The binder covers a largely helical surface of a MarR family transcriptional regulator from Bacillota. This surface joins an aromatic and aliphatic patch near the target's N-terminus to a stretch much later in the chain, where hydrophobic side chains lie among polar and charged ones.

Target sequence: MTKNDMDVLLFYLLFYKAVDELLKYSKNLNIEHLNVLYAIIDYHKTSHQGMDIETLMKKTYLSKRTLLYLVSHLYHENWIFKSYDANDQRRLRILPVEMYERKMNHLLLEIGELLENNYLKTSIKNMNYCKLTYLITIYKVLSKIEKNIKHYQLSLNDLLVLGIIWLNQNDISLKSINYFSRCQSININLVIKRLQQSGYILKKRDDLDERRVCIKLNMSKKKEIHDILSHCSKMIKKELTL

The starting design is a 72-residue minibinder with three helices: MTDEELKEKMQKVYEEIVEGYESGELNFEDAPSVFVRGFLELLEKFDDSQEKLMKTEFYKLLFSLFKYLNKN

Structure prediction before any mutation:
Amino acid sequence: MTKNDMDVLLFYLLFYKAVDELLKYSKNLNIEHLNVLYAIIDYHKTSHQGMDIETLMKKTYLSKRTLLYLVSHLYHENWIFKSYDANDQRRLRILPVEMYERKMNHLLLEIGELLENNYLKTSIKNMNYCKLTYLITIYKVLSKIEKNIKHYQLSLNDLLVLGIIWLNQNDISLKSINYFSRCQSININLVIKRLQQSGYILKKRDDLDERRVCIKLNMSKKKEIHDILSHCSKMIKKELTL
Amino acid sequence: MTDEELKEKMQKVYEEIVEGYESGELNFEDAPSVFVRGFLELLEKFDDSQEKLMKTEFYKLLFSLFKYLNKN
Repeated sequence: MTKNDMDVLLFYLLFYKAVDELLKYSKNLNIEHLNVLYAIIDYHKTSHQGMDIETLMKKTYLSKRTLLYLVSHLYHENWIFKSYDANDQRRLRILPVEMYERKMNHLLLEIGELLENNYLKTSIKNMNYCKLTYLITIYKVLSKIEKNIKHYQLSLNDLLVLGIIWLNQNDISLKSINYFSRCQSININLVIKRLQQSGYILKKRDDLDERRVCIKLNMSKKKEIHDILSHCSKMIKKELTL
Repeated sequence: MTDEELKEKMQKVYEEIVEGYESGELNFEDAPSVFVRGFLELLEKFDDSQEKLMKTEFYKLLFSLFKYLNKN
């Protein structure tokens, strides 16, 4: 695996978490909410009708249960209206709020200011959703990665932690990875448990100071870890035309 | 360590990478990895009370580096 491959993977995983954290603390949202909201707005702009849940499932590839939860949250945060078909009370119709364009533009400007706006391409200047489309593209490639690594019983957080250990010469103190994980809002105990159970990492106590614990890659799995990290990076490069 | 000392140390990691890249001592492909390693070295020195500041400065400088590297 090249260093460029690792750097691409780490930057986009960290970028995703930074935007997700900003949305959480500033607007009580996450990027998945934006993906659903984008689908609702796009449908409204093209059809001028309320979106039904079945069409939303097809556009987002999310389960009905997941979508109803996300839609309910968007409703409570005043992004969308919910209505029910007069002929079938079970048939939900979803519409964006009246001033959705202005509200979305303010959100994207705030995100851009914190992320040094030049990262979000400006060649599509004045288009309401160009920055949103970029974020949604990153979300979709990371979602595809997450599905692919499920075969290895890994999450995106597990992938990020593996990448950090890999960069740190396959060895990192528990103190350092714990602090890093707290910065990324990662439950490090769950990640370490999963990675140990899957055989990807080992814990080792210092012989002289049992309070000092290091996390090491399992070197018998080094090629598998390399192949996973490299493949994920190449998926990002391809989708973002890097 | 004070908040100002922490910010200064993190800014120094960023500046050393930019200087190394501009001088030709650090090639483009290595810069993000060096940034992450420099940040990891600082994590052993952080006070728990500085977690929010550490998170804010990490992301600020990471995206500054990303912006710098993308301009080629």

All structures and changes in binding described here are computed from models of the interface, not measured. Each round edits the baseline, the best design so far.

Round 1 makes F63N in binder helix 3, where Phe63 rests against the target's Phe15, Ala18 and Leu115. The variant is predicted to bind worse. It has no reliable placement on the target, but a small amide probably covers this hydrophobic patch less well than the ring does in the starting arrangement.

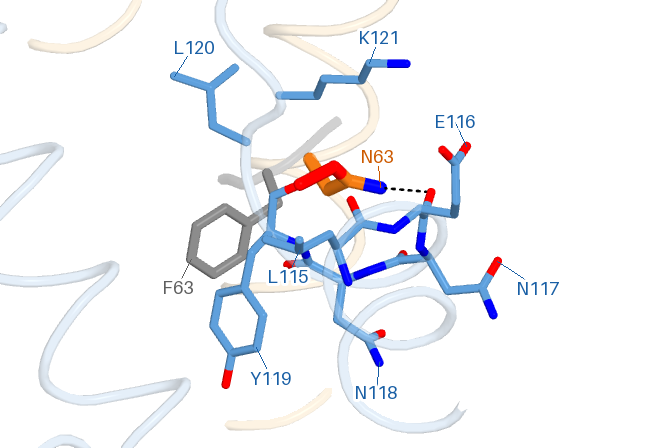
F63N, with the old side chain in gray, the new one in orange and target residues Leu115 through Lys121 in blue. Each close-up shows one of several predicted models, with close polar atoms joined by dashes; some don't hold up in repeat predictions, and the text doesn't count them.

Round 2 tests R37D in helix 2, replacing an arginine that hydrogen-bonds to the backbone of target Leu167. Predicted binding is reduced, and the pose is uncertain. Aspartate is shorter and cannot donate that hydrogen bond, which may explain the loss.

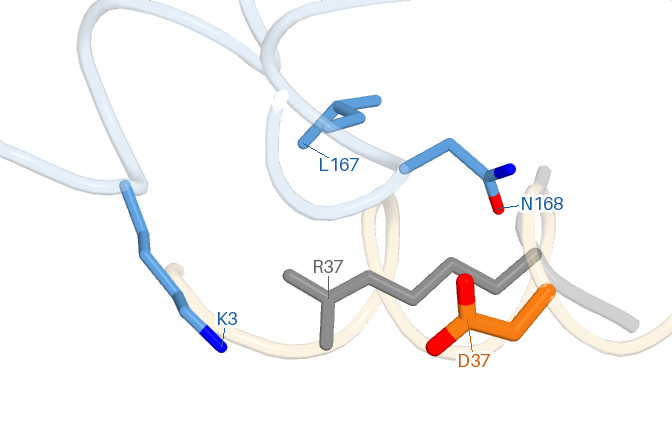
R37D laid onto the earlier pose, beside target Lys3, Leu167 and Asn168.

Round 3 combines K55N/Y59L/L65I in helix 3. Binder Lys55 forms a salt bridge with target Glu21 and touches Cys183, Tyr59 meets target Ala18 and hydrogen-bonds to Gln184, and Leu65 only grazes target Phe11. The set is predicted to impair binding. No dependable pose emerges, and although lost polar contacts are a plausible cause, no single edit can be blamed.

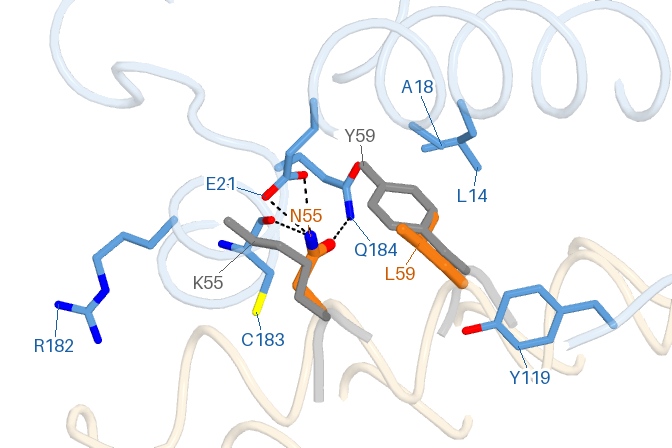
Y59L and K55N, with target residues including Ala18, Glu21, Cys183 and Gln184.

Round 4 introduces L40F in helix 2, where the leucine sits among target Ile164, Asn168, Ile172 and Phe180. The edit is predicted to improve binding and enters the baseline. Phe40 keeps the contacts with target Ile164, Ile172 and Phe180 and reaches Ser176 and Ile177. The larger ring likely fills this mostly hydrophobic site more fully, outweighing the packing that binder Leu43 loses with target Phe180 and binder Glu51 loses with target Arg182.

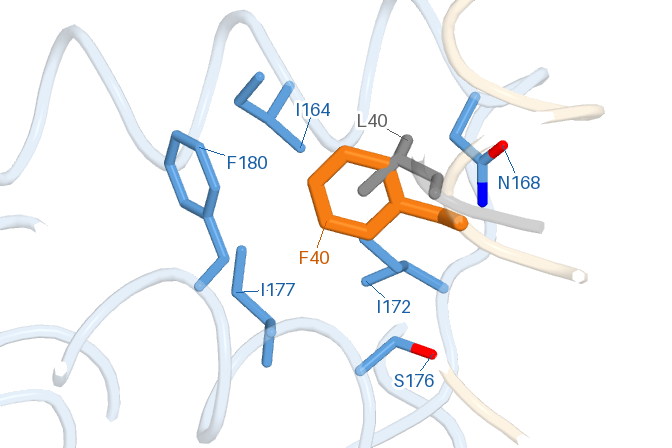
L40F among target Ile164, Asn168, Ile172, Ser176, Ile177 and Phe180.

In round 5, K71S shortens a lysine at the end of helix 3 that has no lasting contact with the target. Predicted binding is sharply reduced. The variant cannot be placed with confidence, and the contacts do not explain why.

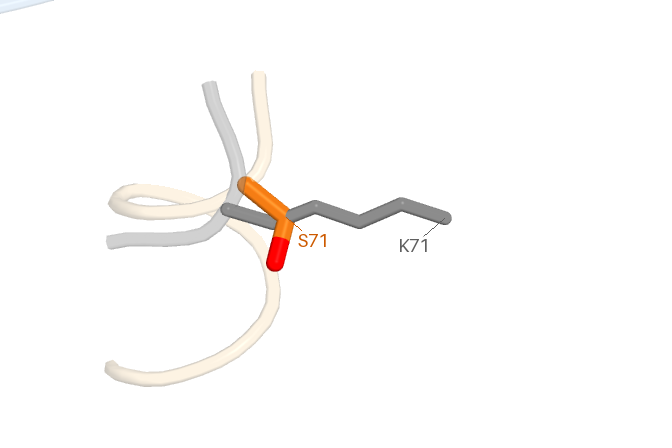
K71S laid onto the earlier pose, with no target residue near enough to draw.

Round 6 makes L43A in helix 2, trimming a leucine that now lies against target Ser176. This is predicted to be damaging. The new contacts are unresolved, but alanine may leave a gap at the interface or give neighboring binder side chains less support.

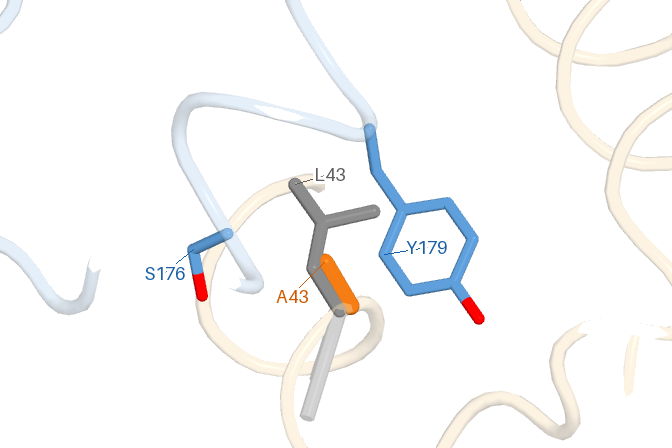
L43A beside target Ser176 and Tyr179.

Round 7 tries V36K in helix 2, where the valine touches target Leu167 and Asn168. The variant is predicted to bind much worse and finds no convincing pose. A long, charged side chain probably suits this closely packed position poorly, since burying a charge without a partner is costly.

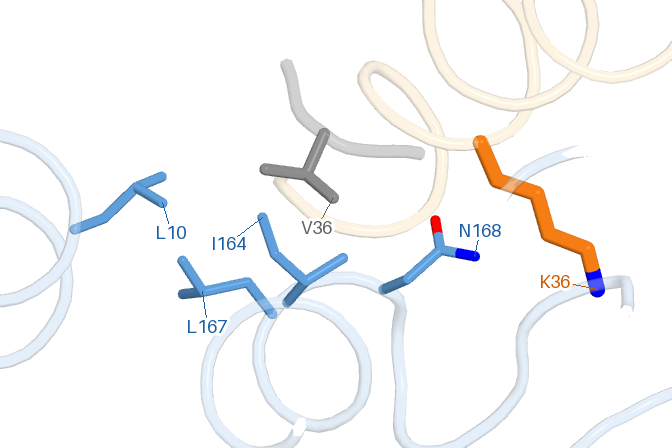
V36K laid onto the earlier pose, near target Leu10, Ile164, Leu167 and Asn168.

Round 8 applies E29F/F58Y/K71S. Glu29, in the loop before helix 2, makes a backbone hydrogen bond to target Asn4. In helix 3, Phe58 lies against target Leu14 and Phe180, while Lys71 has no regular partner. Predicted binding is greatly improved, and all three edits join L40F in the baseline.

The binder shifts on the target. Phe29 nestles among target Asp7, Val8, Phe11, Tyr12 and Leu242, and binder Phe28 also reaches target Phe11. Tyr58 hydrogen-bonds to target Gln184, Ser71 just brushes target Asn118, and binder Val36 leaves target Leu167. The new aromatic cluster and hydrogen bond plausibly drive the gain, though neither is tested alone. K71S was strongly unfavorable by itself, so its cost appears to be outweighed or altered in the new pose.

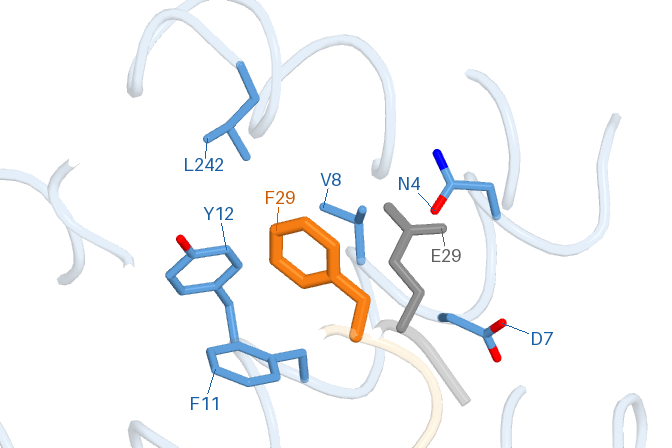
E29F, with the old binder laid onto the new pose, near target Asn4, Asp7, Val8, Phe11, Tyr12 and Leu242.

Round 9 makes F29K/F66H/N70Y. Besides replacing Phe29 in its cluster, it changes two helix 3 residues: Phe66, which covers target Phe11, Leu14, Phe15 and Ala18, and Asn70, which hydrogen-bonds to the backbone of target Glu116 and Asn117. The combination is predicted to impair binding severely. No trustworthy pose remains. It likely weakens hydrophobic packing and disrupts close hydrogen bonding at once, but each edit's share is unknown.

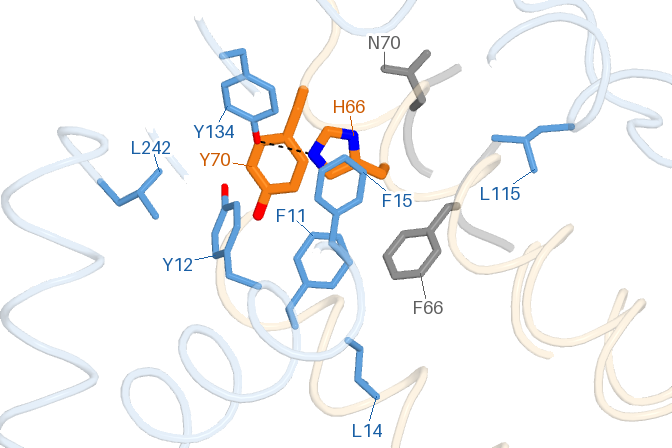
F66H and N70Y, with target residues including Phe11, Tyr12, Leu14 and Phe15.

Round 10 tests the pair F46V/F63N. Phe46, in the loop between helices 2 and 3, leans on target Tyr179, and Phe63 now touches target Ala18, Leu22 and Leu114. The variant is predicted to bind better, and both edits are carried forward.

Val46 still meets target Tyr179 and adds a backbone hydrogen bond to Lys175, while Asn63 retains only target Leu114. Binder Asp48 gains a backbone hydrogen bond to target Tyr179 and a salt bridge with Arg182, and binder Lys55 gains a hydrogen bond to target Ser185. The smaller loop residue may let this region settle closer. The contrast with F63N alone in round 1 could reflect either the accompanying edit or the changed baseline and pose.

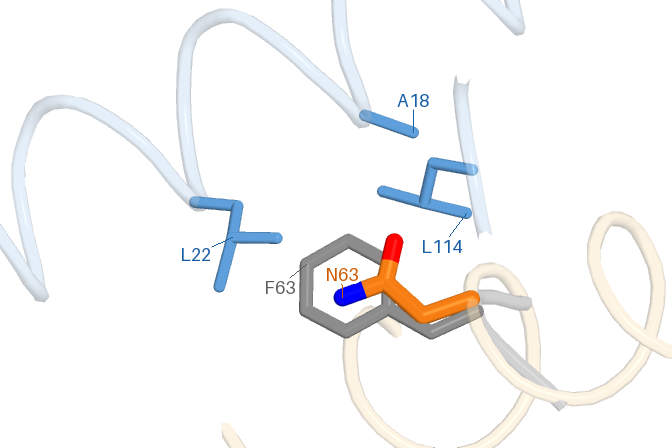
F63N beside target Ala18, Leu22 and Leu114.

Round 11 introduces P32V/S64A. Pro32, early in helix 2, contacts target Phe11, whereas Ser64 in helix 3 has no consistent target contact. The pair is predicted to be damaging. Val32 still touches target Phe11, but binder Ser33 and Val36 lose their packing with target Leu10 and Leu14, respectively, and the Asp48 salt bridge to target Arg182 disappears. Proline may help position the start of the helix, although an effect of S64A cannot be excluded.

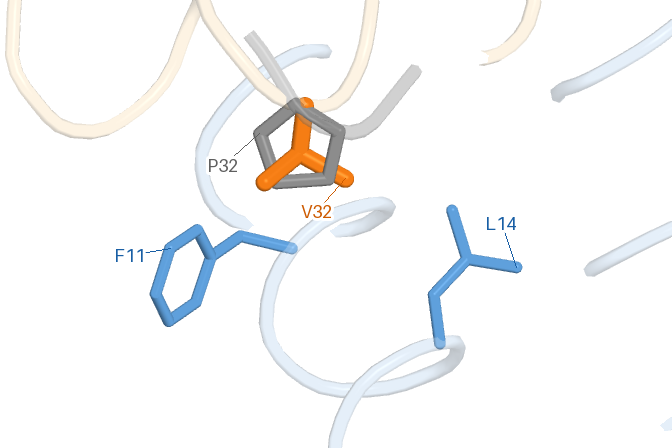
P32V beside target Phe11 and Leu14.

Round 12 makes N70E. In this baseline, binder Asn70 hydrogen-bonds to the backbone of target Glu113, Leu114 and Glu116, and through its own backbone to Asn118. Predicted binding is greatly reduced. Glu70 still touches target Glu116, but the hydrogen bonds are gone and like charges now sit close together. Contacts also lapse elsewhere, including that of binder Phe29 with target Tyr119. The site probably needs an amide's hydrogen-bond donor, which a carboxylate lacks.

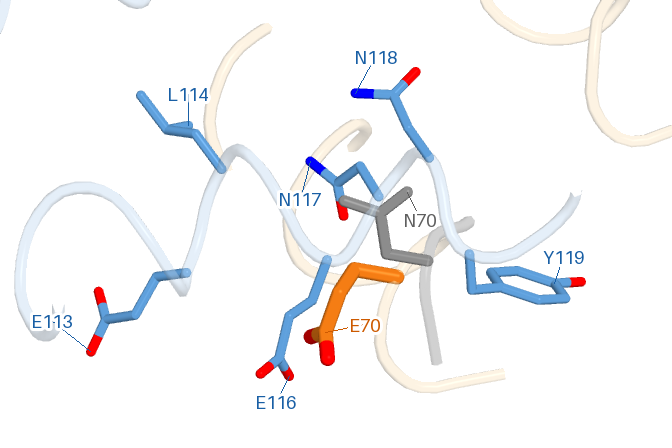
N70E with target Glu113, Leu114 and Glu116 through Tyr119.

In round 13, V36I adds one carbon to a helix 2 valine that now rests on target Leu14 and Phe180. The variant is predicted to bind far worse. Ile36 keeps both partners, but binder Ser33 loses target Leu10, and Asp48 loses its backbone hydrogen bond to target Tyr179. This suggests a snug site where extra bulk displaces other parts of the binder.

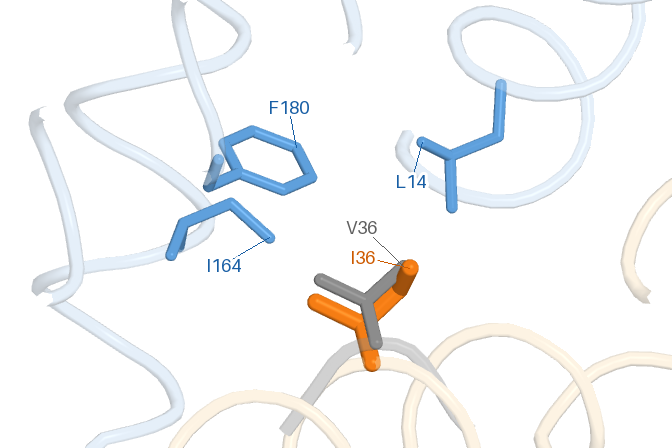
V36I among target Leu14, Ile164 and Phe180.

Round 14 combines Y14F/E51A/M54L. The binder's Tyr14, in helix 1, has no sustained target contact. In helix 3, Glu51 forms a salt bridge with target Arg182, and Met54 spans target Tyr179 and Cys183. Together the edits are predicted to be highly damaging. Ala51 scarcely reaches target Arg182, Leu54 keeps only target Tyr179, and binder Phe29 loses target Tyr119. The missing charge pair and leucine's shorter reach are likely contributors, but their effects cannot be separated.

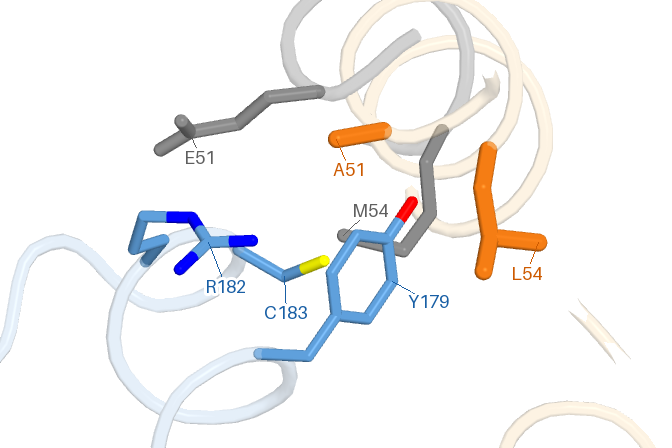
M54L and E51A beside target Tyr179, Arg182 and Cys183.

Round 15 tests V36I/S64A, changing the valine that meets target Leu14 and Phe180 along with the serine that lacks a steady partner. The pair is predicted to impair binding strongly. Ile36 retains its neighbors, but the losses of round 13 recur. Binder Phe40 also loses a backbone hydrogen bond to target Ser176, and Arg37 approaches the like-charged target Lys3. Since V36I alone gives a large predicted loss, it is probably the main cause.

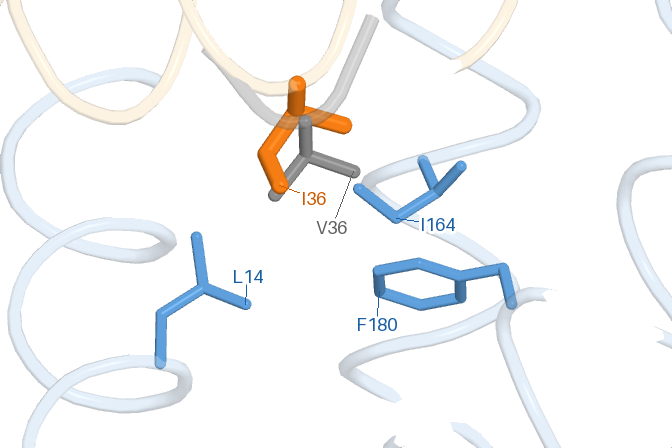
V36I in the double variant, with target Leu14, Ile164 and Phe180.

The best design overall is the baseline from round 10, carrying E29F/L40F/F46V/F58Y/F63N/K71S. It is predicted to bind far better than the starting design, and its interface is modelled with confidence.

Final sequence: MTDEELKEKMQKVYEEIVEGYESGELNFFDAPSVFVRGFFELLEKVDDSQEKLMKTEYYKLLNSLFKYLNSN

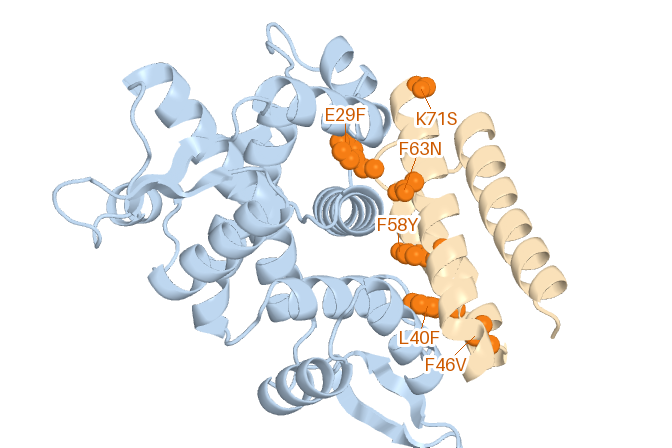
The final complex, with the target in pale blue, the binder in pale orange and side chains that differ from the start as orange spheres.

Against this target, the predictions favor aromatic side chains on both hydrophobic patches. Binder Phe40, the only gain traced to a single edit, fits among target Ile164, Ile172 and Phe180. Binder Phe28, Phe29 and Phe66 gather around target Phe11, an arrangement supported by contacts and combined edits. Between the patches, binder position 36 favors valine over both lysine and isoleucine, and nearby Arg37 and Leu43 fare better than the replacements tried.

Around this core, the predictions favor matched polar groups: a neutral amide at binder position 70 against the target backbone near Glu116, acidic Asp48 and Glu51 facing target Arg182, Lys55 facing target Glu21, and Tyr58 and Tyr59 bonding to target Gln184. Of these, only position 70 is tested alone. The predictions argue against added bulk or positive charge at binder position 36, an acid at 37 or 70, and combinations that remove Pro32, the rings at 29 and 66, or the salt bridges. F63N and K71S belong to improved designs only alongside other edits, and neither is favored as tested on its own.